# Nanobody design against endoribonuclease YbeY

A glutamate on a strand of the target, endoribonuclease YbeY from an unclassified Chloroflexota bacterium, marks this site: it hydrogen-bonds to the backbone of a hydrophobic stretch in the starting nanobody's CDR2. All structures and binding effects here come from computation, not experiment.

Target sequence: MRLGIQVDERFKGGVRESWLQWVVECALSQSAVDRDVEMGIFITDDETVRKLNRDYRGVDEPTDVLSFALTEERSDGESPPFVMPPDGLVRLGEVVVSYPRAAEQAQEKGHIIETEIALLVAHGTLHLLGYDHDRPERERQMRAIEERVLSRVEARGPETGSSDGV

Starting nanobody: QVQLQESGGGLVQPGGSLRLSCAASGTDLGIIGMGWYRQAPGKERELVASIGVVFLTSYAESVEGRFTISRDNVKNTLYLQMNSLKPEDTAMYYCRDERTGSWGQGTQVTVSS

In silico complex, binder last:
Amino acid sequence: MRLGIQVDERFKGGVRESWLQWVVECALSQSAVDRDVEMGIFITDDETVRKLNRDYRGVDEPTDVLSFALTEERSDGESPPFVMPPDGLVRLGEVVVSYPRAAEQAQEKGHIIETEIALLVAHGTLHLLGYDHDRPERERQMRAIEERVLSRVEARGPETGSSDGV
Amino acid sequence: QVQLQESGGGLVQPGGSLRLSCAASGTDLGIIGMGWYRQAPGKERELVASIGVVFLTSYAESVEGRFTISRDNVKNTLYLQMNSLKPEDTAMYYCRDERTGSWGQGTQVTVSS
Repeated sequence: MRLGIQVDERFKGGVRESWLQWVVECALSQSAVDRDVEMGIFITDDETVRKLNRDYRGVDEPTDVLSFALTEERSDGESPPFVMPPDGLVRLGEVVVSYPRAAEQAQEKGHIIETEIALLVAHGTLHLLGYDHDRPERERQMRAIEERVLSRVEARGPETGSSDGV
Repeated sequence: QVQLQESGGGLVQPGGSLRLSCAASGTDLGIIGMGWYRQAPGKERELVASIGVVFLTSYAESVEGRFTISRDNVKNTLYLQMNSLKPEDTAMYYCRDERTGSWGQGTQVTVSS
């Protein structure tokens, strides 16, 4: 698995790259994917998310997470159709998370922000894999995977992070 | 209908530089993933570099640190800056619209030994 991570400077103290990598690996392990993949995660603010939502989806509203599948136009909802690249990596796309909205939702749900970011990243990752809410069986599979990810996140707890533990 | 047109190839000495361009029409590069691929004679086409919708860039190990993918959404053009060129980089170079799978016609890069 190859994971690109970009975190806006002012949020770098609130999220660890090793944590995000573990979350994506967890979500992939709970899904039906049996291939080596590449994807990206961008942690940013509401204004950037709103701009992306407007520019790329035609919706001028902020949201907590966006997913930009690389081959979304060809998706039929079972799995993303894509051309196998020569390096054997399936390029899924990019997940964008609003840190401030994640923080607000963590407080509302009564868990730490790392848990909320994990849920949003897992949710976005499953969307890149072609899970969605339009198909009841796919929606149940997606929710079941999300529940297993949350359970693993809570059992692990916040570890001393990569930057803090280094 | 997506139309992609590569340019900027040519003959260069080892250690030299080239900048490839891929002009797009019928699509907006600012909303799709793009890639540069190459095919040497007798070999399969291989990914050289890719750029995602938002930020993600990736490179083949053989070109990492030497090549840079970028795009200019105002000009609707994808670029590949190729530095420290080697004879092994000799190939036909293609851009690809990763959303639709459309290819350009290609531009030849030849690095003479």

Numbering is sequential along each chain, not by an antibody scheme. The glutamate is target E94, and the stretch is binder V53, V54, F55 and L56. Every mutation is in the binder.

1. G to K at position 52, V to F at 54 and R to V at 96 rank far worse than the starting design. Binder V54 sits among target F42, L52, F68 and V96, where a phenyl ring may not fit. The variant cannot be placed reliably, however, and any of the three mutations could be responsible.

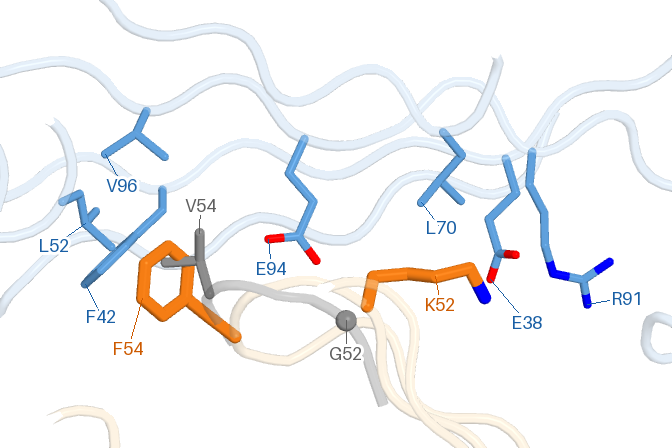
V to F at 54 and G to K at 52 near target F42, L52 and E94, with old side chains gray, new ones orange and target residues blue. The close-ups each come from a single predicted structure, whose polar contacts are dashed; the description keeps to bonds found in a majority of the models.

2. S to A at position 50 leaves the ranking about level, so the starting design remains the working design. This CDR2 serine only grazes target E38 and R91, and alanine still grazes R91. The hydroxyl appears to add little here.

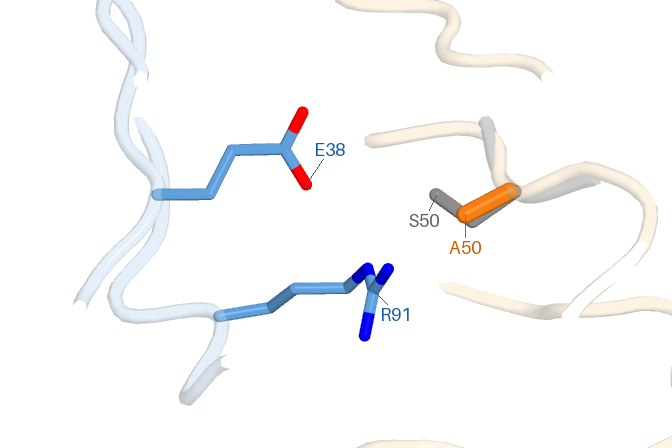
S to A at 50, with target E38 and R91.

3. T to S at position 100 ranks about the same and is not kept. A faint contact between CDR3 and target E73 disappears, as does the backbone hydrogen bond from binder G30 to target Y56. Neither seems to carry much weight.

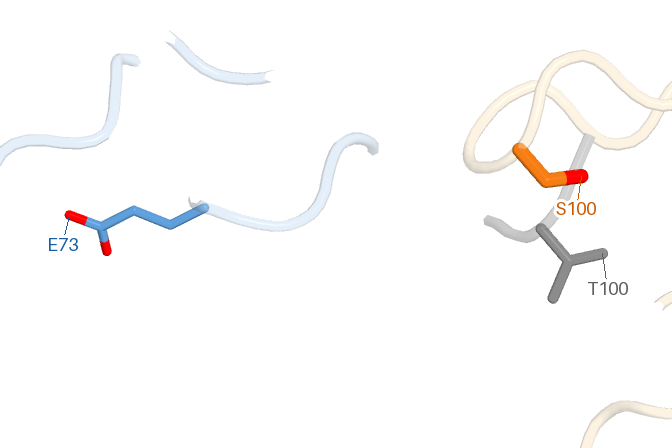
T to S at 100, with target E73.

4. V to N at position 53, L to Y at 56 and R to H at 99 give a predicted loss. The new tyrosine hydrogen-bonds to target E38 and the histidine meets target L70. But the asparagine loses valine's contact with target Y56, and binder F55 leaves target G4 and I5. The lost packing may outweigh the additions.

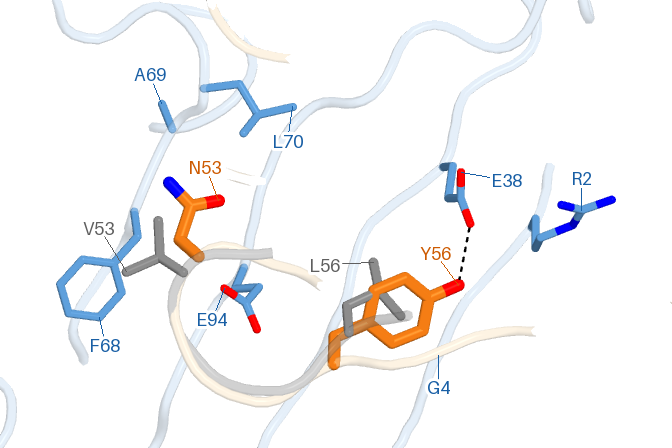
L to Y at 56 and V to N at 53, with target E38, F68 and E94.

5. With G to R at position 30, V to W at 54 and F to Y at 55, the nanobody is predicted to bind far worse. No dependable complex emerges. Binder V54 and F55 both lie against target F42 in the working design, so crowding there is plausible, though the arginine's effect cannot be separated out.

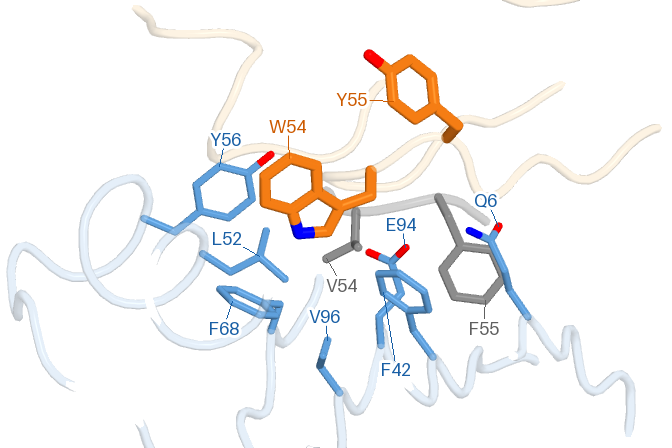
F to Y at 55 and V to W at 54, laid onto the earlier design's pose near target Q6, F42 and F68.

6. G to R at position 33, F to V at 55 and L to Y at 56 make a far poorer predicted binder. Its placement is uncertain, leaving only the old contacts to go on. The ring of binder F55 spans target G4 to Q6 and G40 to F42, a surface that valine is probably too small to cover.

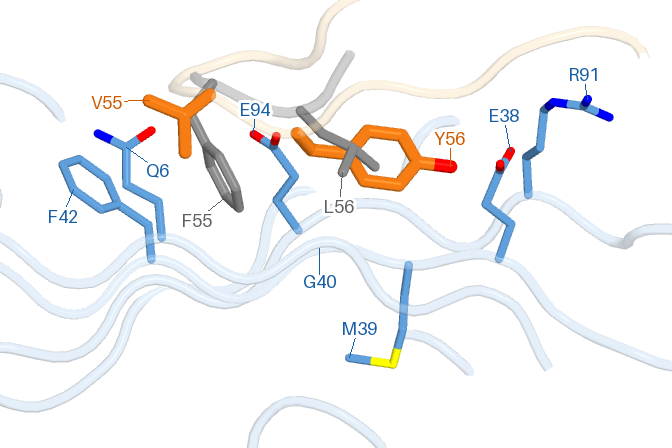
F to V at 55 and L to Y at 56, with target Q6, G40 and F42.

7. G to I at position 30, G to A at 33 and R to K at 96 rank worse. The backbone hydrogen bond from position 30 to target Y56 goes, along with light contacts from the other two positions to target L70 and V83. None of the new residues holds a lasting contact in return.

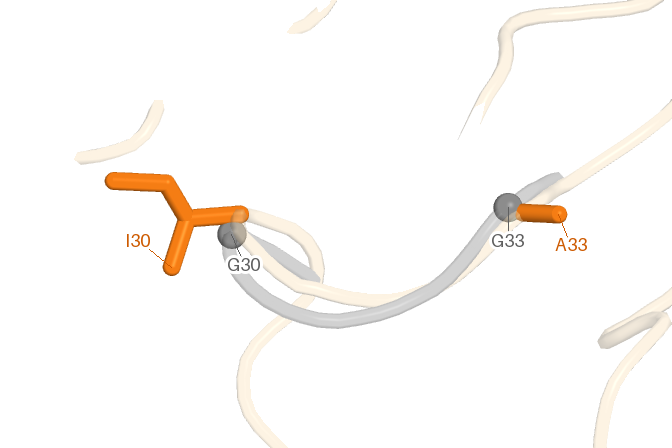
G to I at 30 and G to A at 33, with the old binder laid onto the new pose and no target residue close enough to draw.

8. G to P at position 33, S to M at 58 and R to Y at 96 bring a large predicted loss. Methionine lacks the hydroxyl with which binder S58 bonds to target E38, and proline may distort CDR1. Without a trustworthy model of the complex, both explanations are conjecture.

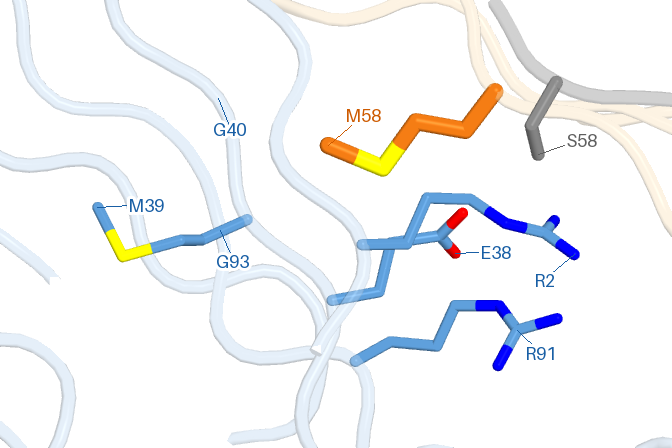
S to M at 58, with target R2, E38 and R91.

9. G to A at position 33, E to I at 98 and T to S at 100 rank better, and all three enter the working design. Binder I98 rests against target L70, which the glutamate only brushed; A33 stays at the edge of that leucine, and S100 has no stable partner. The nanobody shifts, gaining a hydrogen bond from S58 to target R91 and a salt bridge from framework E64 to target R2, while L56 leaves target E38. The new seating may explain the gain, but no single mutation can be credited.

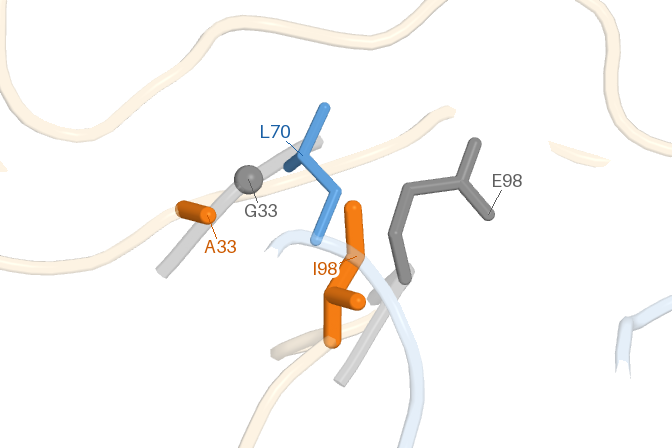
E to I at 98 and G to A at 33, with target L70.

10. F to Y at position 55, on its own, is predicted to bind far worse. Tyrosine hydrogen-bonds to the backbone of target G4, I5 and I41, but gives up packing against G4, I5 and G40. Burying a hydroxyl costs both room and hydration, and the new bonds apparently do not repay that cost.

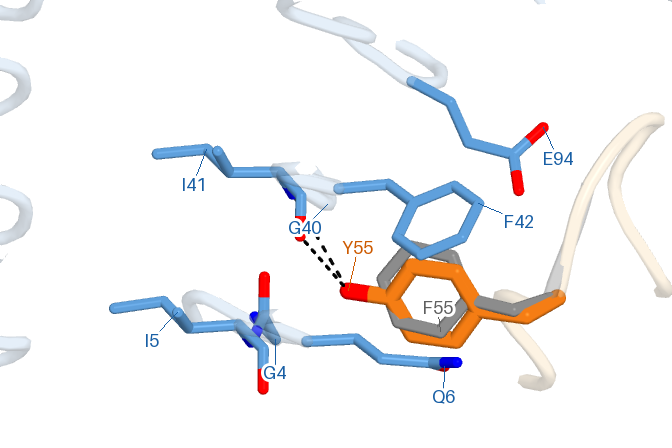
F to Y at 55, with target G4, I5, G40 and I41.

11. A to Y at position 33, V to N at 54 and I to M at 98 rank far worse, with no convincing placement on the target. Asparagine would put a polar amide into the hydrophobic surroundings of binder V54. The other two mutations alter residues beside target L70 and may also contribute.

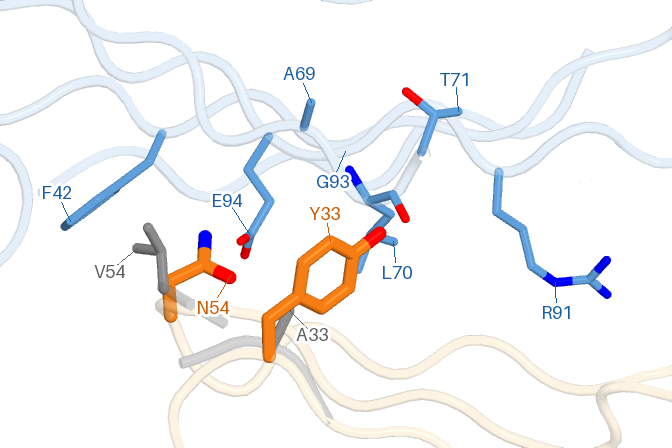
V to N at 54 and A to Y at 33, laid onto the earlier design's pose near target F42, L70 and E94.

12. I to N at position 31 yields a predicted gain and is carried forward. Both side chains lie against target Y56, so the local contact does not explain it. The difference shows up in CDR3, where binder R99 now meets target A69 and hydrogen-bonds to the backbone of T71 and E73. The CDR1 mutation may act indirectly, through how the loops settle.

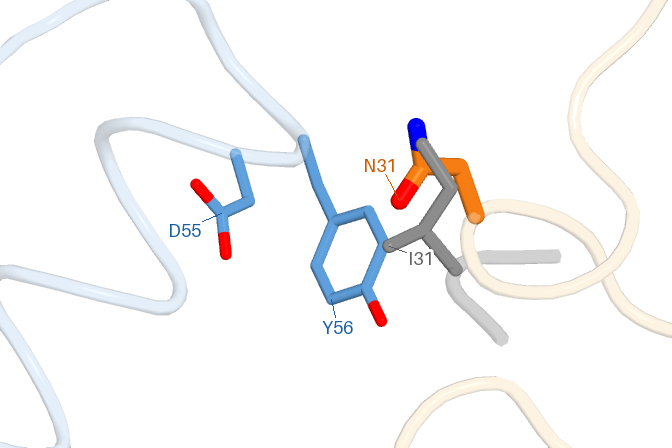
I to N at 31, with target D55 and Y56.

13. G to L at position 101 makes a poorer predicted binder. The position merely trades a glancing contact with target E72 for one with E78. Meanwhile binder R96 loses its salt bridge to target E72, and R99 loses target A69 and T71. Glycine's small size or flexibility may help CDR3 lie along this loop.

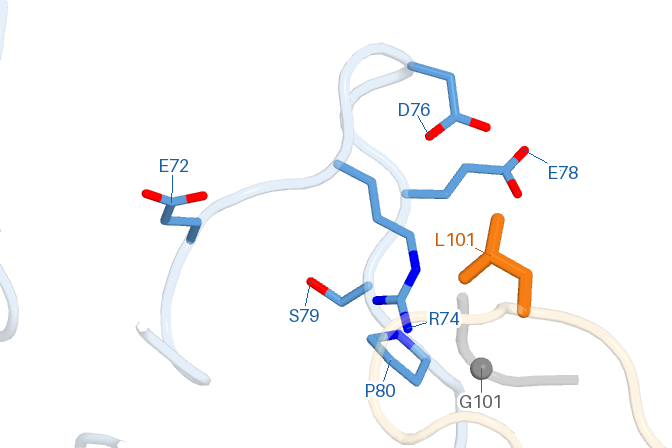
G to L at 101, with target E72, R74 and E78.

14. L to H at position 56 ranks worse. Histidine keeps leucine's contacts with target M39, G40 and E94 and adds a hydrogen bond to E38. Elsewhere, binder A33 parts from target L70, and R99 from target A69 and T71. As in round 4, a polar ring here gains a bond but may unsettle other contacts.

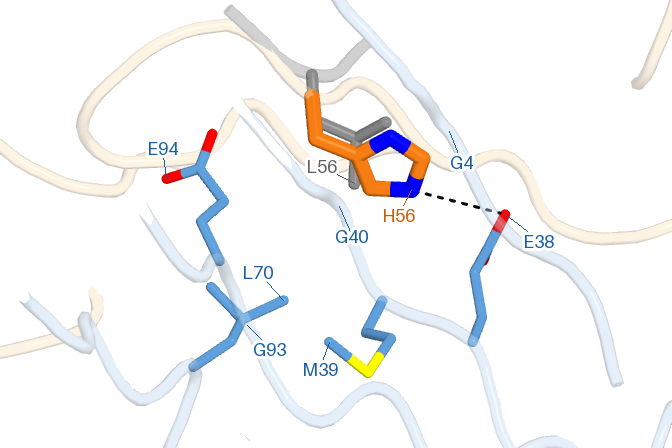
L to H at 56, with target E38, M39, G40 and E94.

15. D to T at position 28, I to T at 32 and I to E at 98 produce a better predicted binder, which becomes the working design. Binder T28 has no settled contact, T32 skims target Y56, and the restored E98 lies against target L70 and T71, so that contact does not require isoleucine. Framework Y37 and R45 gain target F82, and E44 gains target V83. This may offset the contacts that binder L47, V54 and R96 lose with target R91, V96 and E72, respectively. The individual effects remain unresolved.

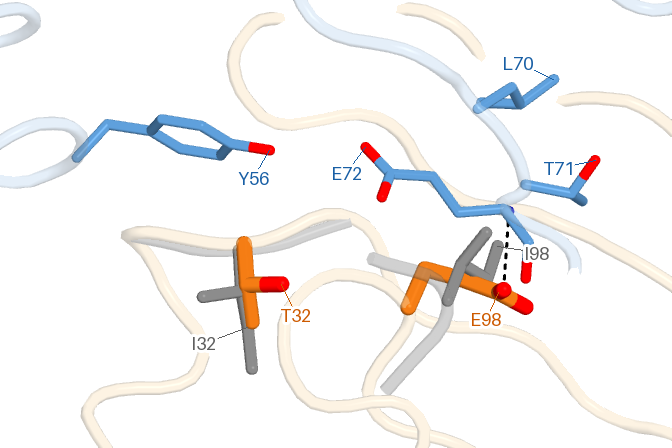
I to E at 98 and I to T at 32 near target Y56, L70 and T71, with the old binder laid onto the new pose.

16. N to D at position 31, V to I at 54 and L to I at 56 cause a large predicted loss, and the variant finds no reliable orientation. Binder N31 now lies against target D55, which could repel an aspartate. The isoleucines change size or branching where the binder backbone bonds to target E94, so even these conservative mutations may spoil the fit.

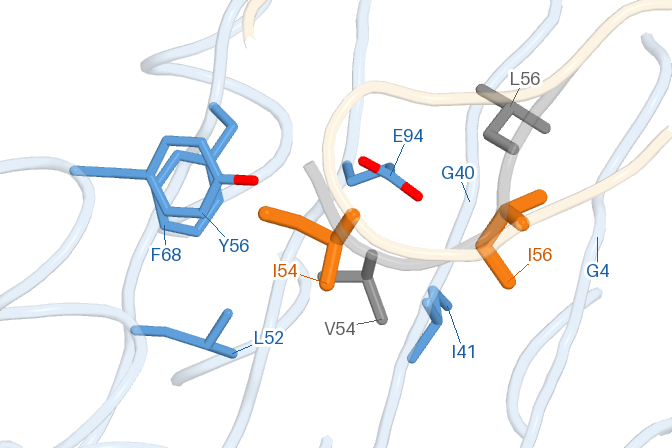
L to I at 56 and V to I at 54, with target G40, F68 and E94.

The best design comes from round 15 and ranks far better than the start, with a confidently predicted interface. It differs by T28, N31, T32, A33 and S100.

Final nanobody: QVQLQESGGGLVQPGGSLRLSCAASGTTLGNTAMGWYRQAPGKERELVASIGVVFLTSYAESVEGRFTISRDNVKNTLYLQMNSLKPEDTAMYYCRDERSGSWGQGTQVTVSS

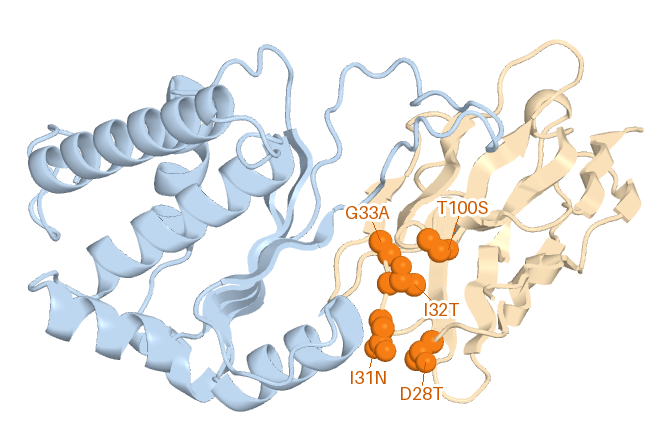
The final complex, with the target pale blue, the binder pale orange and side chains that differ from the start as orange spheres.

## What this target wants

The predictions favor keeping binder positions 53 to 56 hydrophobic, with their backbone bonded to target E94: compact valines at 53 and 54, phenylalanine at 55 and leucine at 56. Single mutations support the last two; the valines change only in combinations.

Around this core, the favored design has a small A33 and the side chain of E98 against target L70, a neutral polar N31 beside target D55, a hydroxyl at 58 for target E38 and R91, and an acidic E64 for target R2. Its framework covers the target loop around F82 and V83.

The predictions argue against polar rings at 55 or 56, leucine at 101 and, less directly, any of the tested replacements for V54. An added hydrogen bond does not by itself make a better predicted binder when existing packing is lost.